# A minibinder on a rhodanese-like domain

The starting design is a 65-residue minibinder with three helices, resting against a rhodanese-like domain-containing protein from Oceanospirillales. Nothing here was made or tested in a laboratory, so all structures and effects on binding are predictions.

Target sequence: MDPESQDKDVIMMRLLMFTLFFLGVASRPLAGEAPASVDGAITIDTLKARELFEQGTTFIDVRNRNKWRWGRVKGAHHFDLRSTFSLLRYEGFVERDDPVVIYGNGPHSMRAAMATYMASAWGYKNIYYYRDGYFSWLAADFPADLGKPSSNLEAAIFGRHSECSSQC

Starting design: DEEEEDAGDKLFKAILREMLQEKIEEYRKNPNAQDFLNILMLIAFLLAPDGADDAIAAIVSELQQ

In silico complex, binder last:
């Protein structure tokens, strides 16, 4: 109905989540993995990811800036989940029908699953959820770029402020 | 840059709040386990800082089994 009703629903769900967390996981060691699948996407392993890489499929790295700067899948585009990934909700970078591979560090991080869920909700139709992620890619000695990227696509999307803070 | 990352995080969370509201409405009309887990994942990202990815993974993994 109005913003007040929306706030009540969010607050109620936050309280429910705290209650479930407190009752269900308070006495257990925290060791878990990202979901095996995400609705609207195809889960792929490292060999399938390599096959898509050879076909020229767009790879989207959703890790934070520090992890991106140390190394990434060769030719991958950086869209940090908590920063620039949200720009993919809007058209201009990747067409909704184009195949894309979304990856994070690996199965102990929720970033790729969350990004995949968001992209599916935004109407991306050919999403490959690369759950095993960069650590598996690197362990297989597959093509990777190391060190600072040669172009600042993130800054171009965010404009002058991102470019200045990244390059200066 | 702290300011750029803060603005990006605010946008991310604003989008997640929209998605959460929509998914809650869908869940009320057709309750199901998958939508419930998606709601929990959305809430976890809204409440947890970036460095809490392992805690989020543990919660989601527990609920999916």

Binder helix 1 lays F12, I15, L16 and M19 over a surface that includes target L81, Y117, M118 and W122. On helix 2, binder M41, L42 and F45 cover target M110, M114 and Y117. Binder D50, in the following loop, pairs with target R82 and R111, while helix 3 runs past target G32, E33 and M110.

Every change is made in the binder. Each design is built on and compared with the reference, the best design up to that point, which is initially the starting design.

## Helix 1 beside target R82

D9→E is predicted to be neutral. Binder D9 has a backbone-to-backbone hydrogen bond and a salt bridge with target R82. Glutamate keeps both, and its longer side chain adds some packing against the arginine, to no evident advantage. The reference is unchanged.

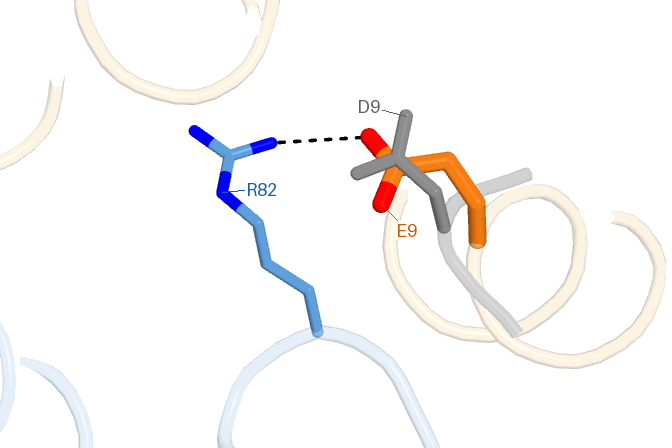
D9→E beside target R82, with the old side chain in gray, the new one in orange and the target in blue. In every panel, a dashed line is a polar contact in that particular model; the text counts only contacts that most of the models share.

With F12→T and I56→V, predicted binding is weaker. Binder F12 lies against target L81, R82 and M118. Threonine hydrogen-bonds to target S86 and the backbone of S83, but leaves L81 and M118, while valine at 56 only grazes target M110. The binder shifts, and its D9 loses the backbone bond to target R82. The new polar contacts probably cannot repay the lost nonpolar packing, though either change could be responsible.

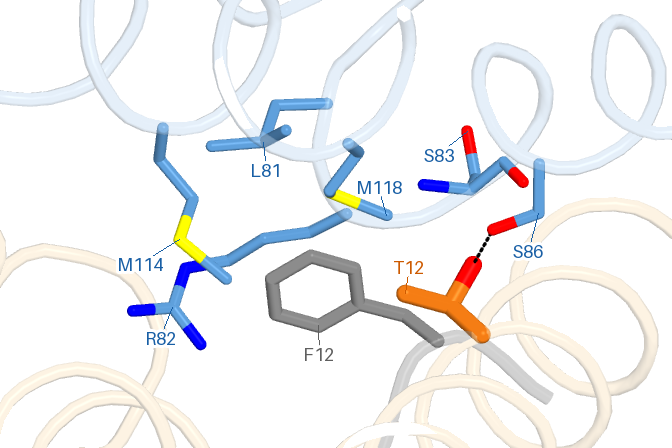
F12→T among target L81, R82, S83, S86 and M118.

## Contacts along the helices and loop

The pair I24→E and A57→T is expected to enhance affinity. Binder I24 has no lasting contact with the target, whereas glutamate forms a salt bridge with target R14. On helix 3, threonine keeps alanine's packing on target E33 and M110, extends it to G32 and H108, and hydrogen-bonds to the backbone of H108 and M110. A small side chain with a hydroxyl plausibly suits this exposed backbone. Binder L37 also settles on target P35. The credit cannot be divided between the changes, and both enter the new reference.

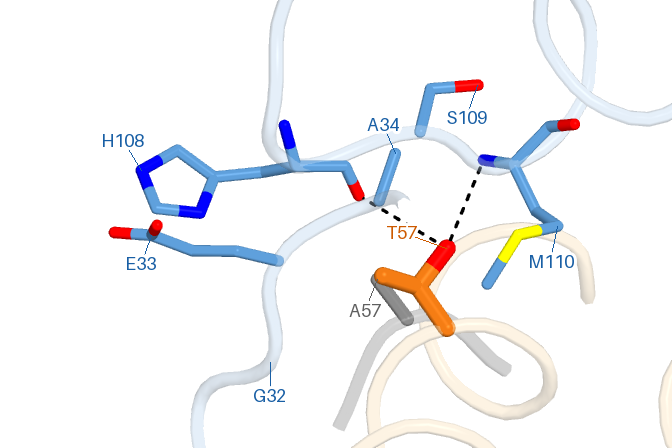
A57→T near target G32, E33, H108 and M110.

Combining N38→D with A48→D is predicted to impair binding. Aspartate at 38 still lies on target Y117, but at 48 it loses even alanine's glancing contact with target R82. The binder shifts, separating its I15 from target S86 and its L37 from target P35. Carboxylates are costly to pull out of water, and neither of these finds a charged partner, which may explain the result.

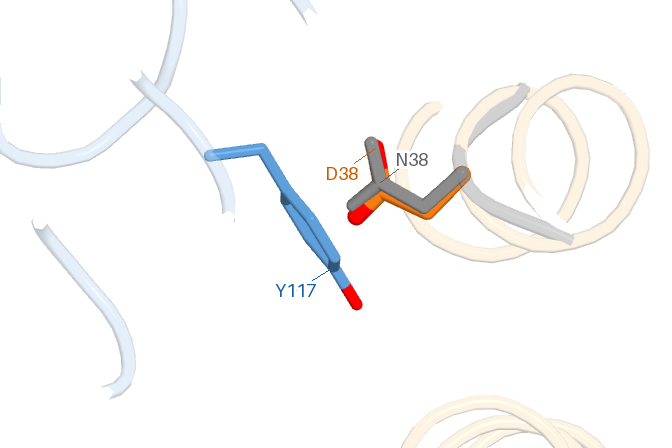
N38→D beside target Y117, with the old binder laid onto the new pose.

A design carrying F12→M and K13→E is predicted to bind more weakly. Methionine keeps target R82 and M118 and reaches F85 and S86, but gives up L81. Binder K13 only brushes target R82, and glutamate makes no stable contact. As with threonine at 12, the L81 contact and binder D9's backbone bond both disappear. This suggests that the phenylalanine ring helps seat helix 1, although neither replacement is made alone.

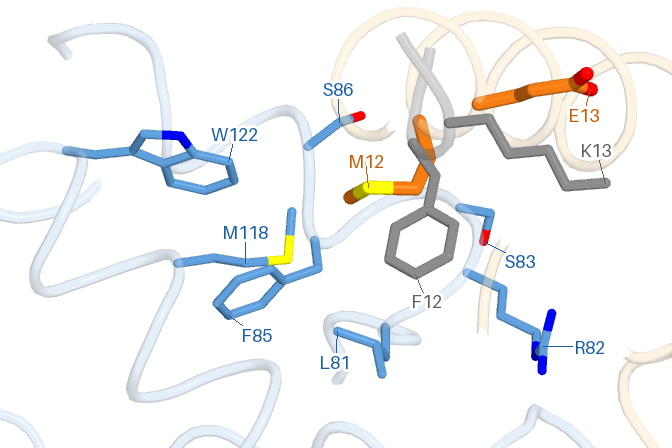
F12→M and K13→E, with target L81, R82, F85, S86 and M118.

On the present reference, D9→E leaves predicted binding essentially unchanged. Glutamate preserves the backbone bond to target R82 and adds a salt bridge that aspartate lacks here. Salt bridges exposed to water often contribute little, which may be the case here, and D9 stays.

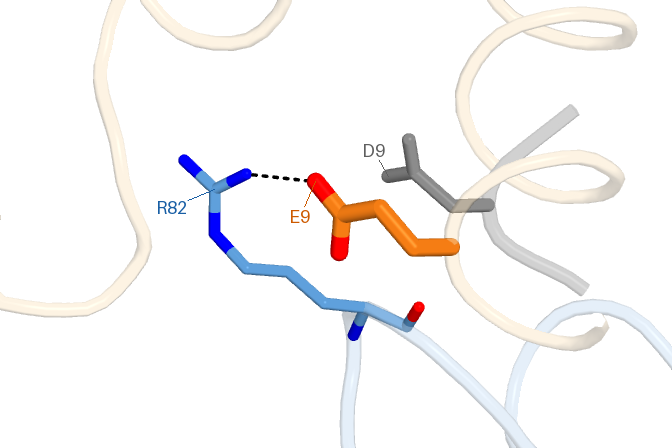
D9→E next to target R82.

## The loop and its flanking helices

Together, A48→T and T57→N are predicted to be neutral. Threonine at 48 gains hydrogen bonding to target R82, including through the backbone, while binder D50 loses its salt bridge to that arginine. Asparagine at 57 keeps the bond to the backbone of target H108, but loses the one to M110 and the packing on E33 and H108. Gains and losses may cancel, and neither change is kept.

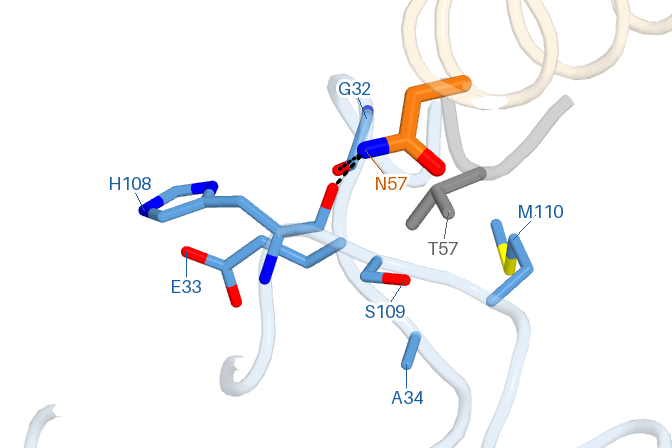
T57→N near target G32, E33, H108 and M110.

L42→W with D53→Y is expected to reduce affinity sharply. In the reference, binder L42 fits against target M114 and Y117, and binder D53 forms a salt bridge with target R111. The new design cannot be placed on the target with confidence, so its contacts are unknown. Tryptophan may be too bulky, and tyrosine removes a complementary charge; either could do the damage.

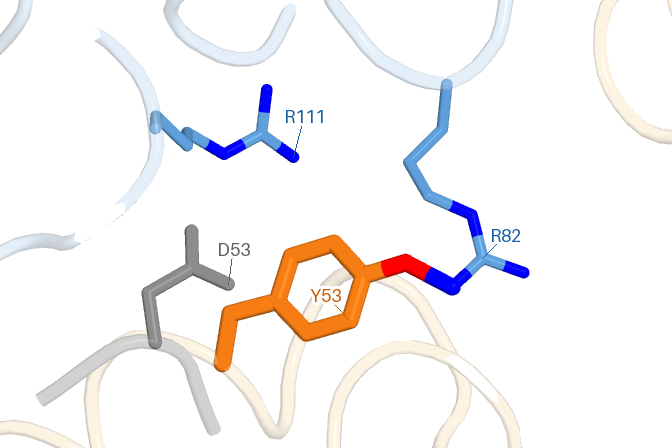
D53→Y with target R82 and R111.

For A48→V alone, predicted binding is stronger. Alanine's marginal contact with target R82 becomes a backbone hydrogen bond. A valine side chain cannot hydrogen-bond, so its effect is probably indirect: branching close to the backbone may hold the loop in a suitable shape. Threonine, similarly branched, also supports this bond, whereas aspartate does not. Alanine makes it in the starting design, however, so the explanation is tentative. This design becomes the reference.

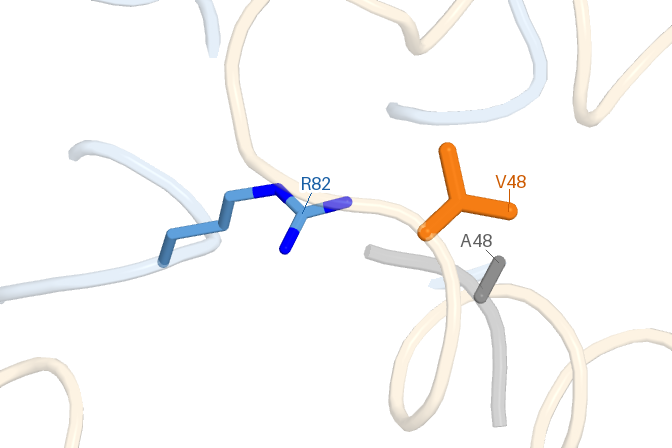
A48→V beside target R82.

## Helix 2 near target Y117 and D39

Making D9→E and N38→E together is predicted to impair binding. Glutamate at 9 again keeps the backbone bond and adds a salt bridge to target R82. Glutamate at 38 stays on target Y117 but brings a negative charge close to target D39, and binder Q34 and L37 lose their contacts with target D39 and P35. Since D9→E appears neutral alone, suspicion falls on position 38.

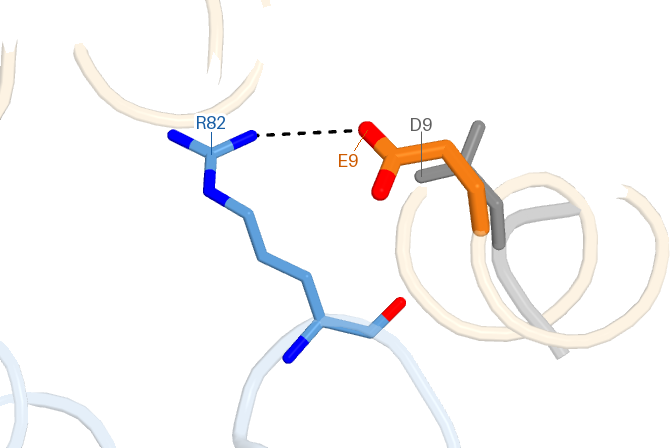
D9→E with target R82.

The design with L37→F and N38→E is predicted to bind more weakly. Phenylalanine rests on target P35 just as leucine does, without finding another partner. Glutamate at 38 again sits near target D39. Repulsion is a plausible cause, and the ring's own effect cannot be separated from it.

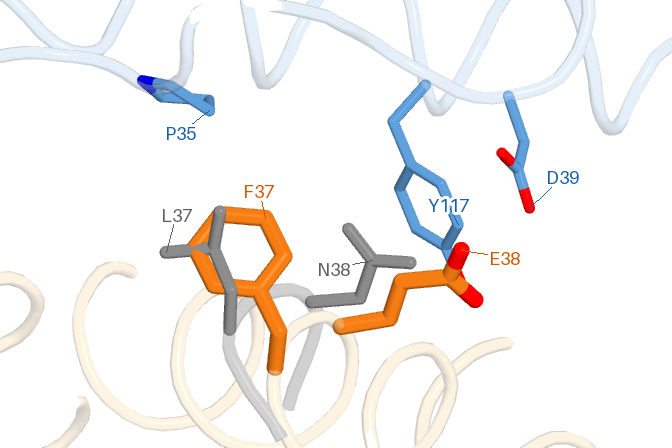
N38→E and L37→F with target P35, D39 and Y117.

By itself, N38→E is predicted to be deleterious, so this change alone can account for a loss. Asparagine packs on target Y117 without carrying a charge; glutamate does so while approaching target D39. Binder Q34 and L37 lose their contacts, and a new one between binder M41 and target M114 does not compensate. Together with the aspartate design, this suggests that an acid is poorly suited to position 38.

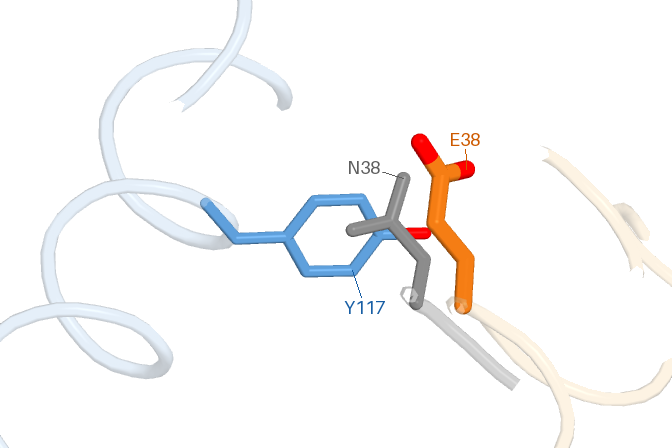
N38→E against target Y117.

Pairing D9→E with Q34→K is expected to reduce affinity. Glutamate at 9 keeps its backbone bond to target R82 and adds packing and a salt bridge. Binder Q34 lies against target D39, and lysine adds a salt bridge there too, while binder L37 leaves target P35. The charges are complementary at both sites, so the new contacts do not explain the outcome.

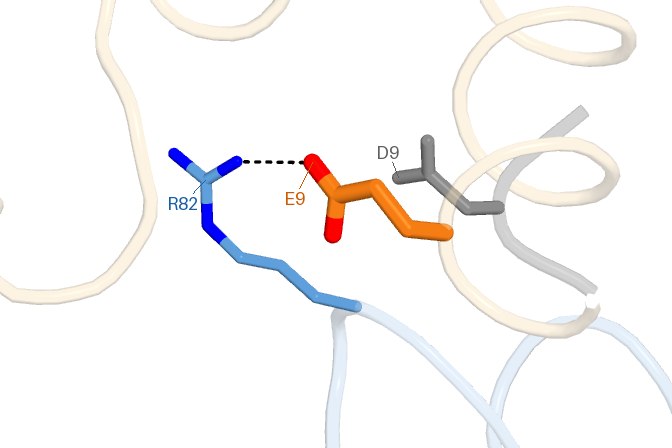
D9→E alongside target R82.

## The center and rim of the interface

With F45→D, predicted binding is far weaker. Binder F45 sits at the heart of the interface, touching target L81, R82, M110, R111 and M114, and with aspartate no reliable arrangement of the complex emerges. The two arginines might seem to invite an acid, but the ring probably packs against their carbon chains as well as the leucine and methionines. Aspartate would leave that space unfilled and put a charge in greasy surroundings.

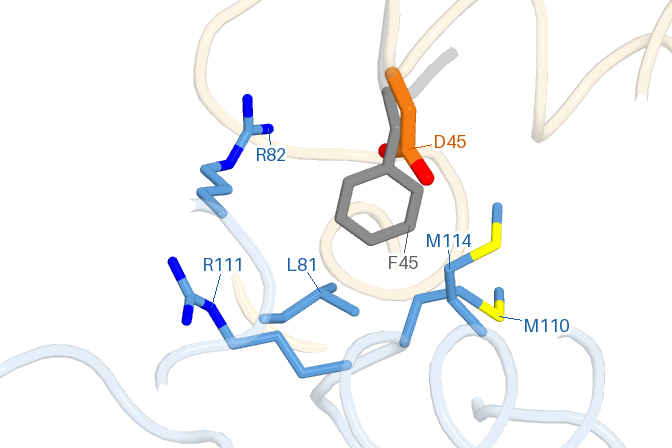
F45→D laid onto the earlier design's pose, with target L81, R82, M110, R111 and M114.

N38→E combined with I56→V is predicted to impair binding. Valine, like isoleucine, packs on target M110, while glutamate at 38 again approaches target D39. Because N38→E is unfavorable alone, this design says little about the smaller residue at 56.

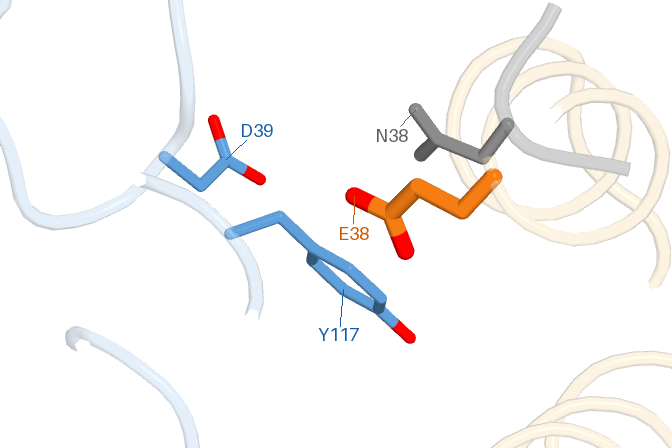
N38→E with target D39 and Y117.

When Q34→K accompanies N38→E, the design is predicted to bind more weakly. Lysine trades glutamine's packing on target D39 for a salt bridge, but glutamate remains close to the same aspartate. Binder E24, L37 and I39 lose their contacts with target V10, P35 and M13, respectively. A nearby positive charge does not appear to rescue the acid at 38.

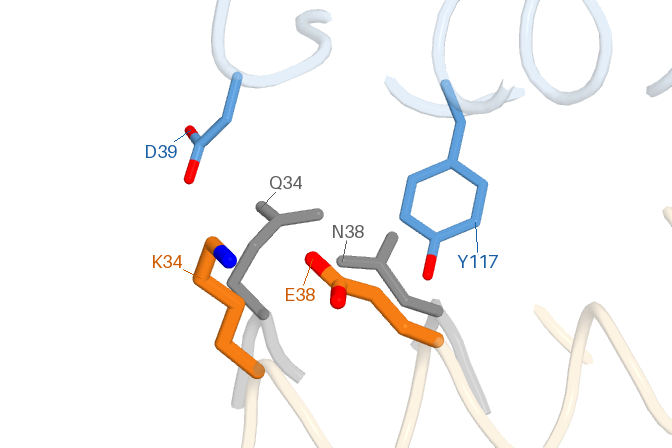
N38→E and Q34→K near target D39 and Y117.

E5→D is predicted to be neutral. Near the start of helix 1, binder E5 only skims target R65 and S83, whereas aspartate forms a salt bridge with R65. This peripheral pairing seems to be worth little, and E5 is retained.

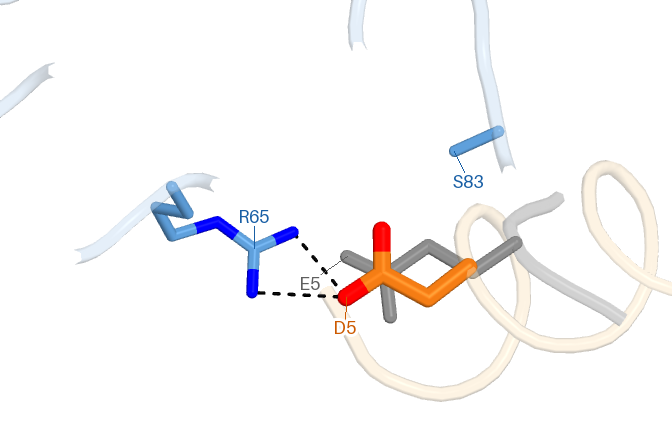
E5→D with target R65 and S83.

On its own, Q34→K is expected to reduce affinity. Lysine keeps the packing on target D39 and adds a salt bridge, yet binder L37 comes away from target P35, as in every design with this lysine. Helix 2 may sit less well as a result, though binder M41 also gains a contact with target M114 and the cause is uncertain.

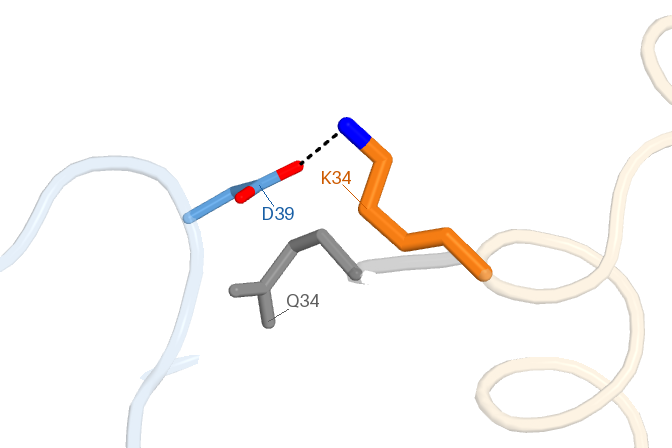
Q34→K beside target D39.

For K10→R with N38→E, predicted binding is weaker. Neither lysine nor arginine at 10 holds a contact with the target. Glutamate again lies near target D39, and binder E24, Q34 and L37 lose their packing on the target. The result resembles N38→E alone, so the reference stands.

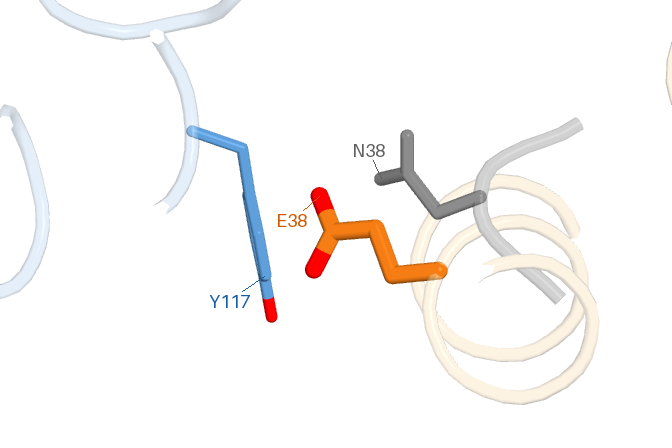
N38→E next to target Y117.

## The whole interface

The best design overall carries I24→E, A57→T and A48→V. It is predicted to bind more tightly than the starting design, and its interface is modelled with confidence.

Final design: DEEEEDAGDKLFKAILREMLQEKEEEYRKNPNAQDFLNILMLIAFLLVPDGADDAITAIVSELQQ

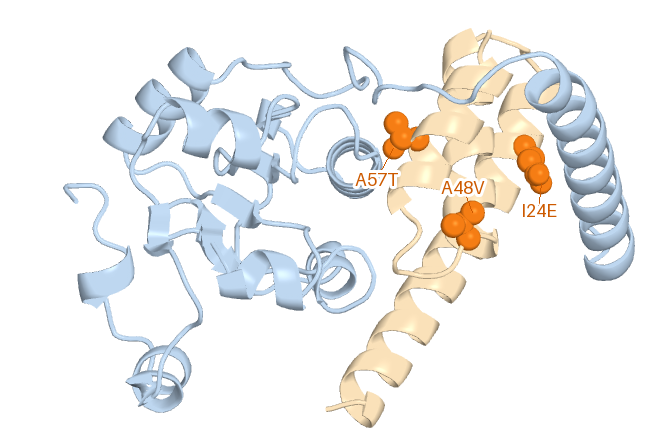
The final complex, with the target in pale blue, the binder in pale orange and the side chains that differ from the start as orange spheres.

The predictions favor a nonpolar center covering target L81, M110, M114, Y117 and M118. The clearest requirement is a large hydrophobic residue, phenylalanine here, at binder position 45. Phenylalanine at 12 and leucine at 42 also appear preferable, though their replacements all come with a second change.

Around that center, the favored design meets target R82 through backbone hydrogen bonds at binder positions 9 and 48, with valine preferred to alanine at 48. Acidic binder D50 and D53 pair with target R82 and R111. Binder T57 offers a small polar side chain to the backbone of target H108 and M110. It shares its predicted benefit with binder E24, which in the final model packs on target V10 and no longer shows the salt bridge to target R14.

Near target D39, the predictions favor the uncharged amides of binder Q34 and N38. They argue against lysine at 34, an acid at 38 or 45, and bulky aromatics introduced together at 42 and 53. Extra salt bridges from positions 5, 9 and 34 bring no predicted gain, so preserving the packing appears to matter more than adding charge pairs at the rim.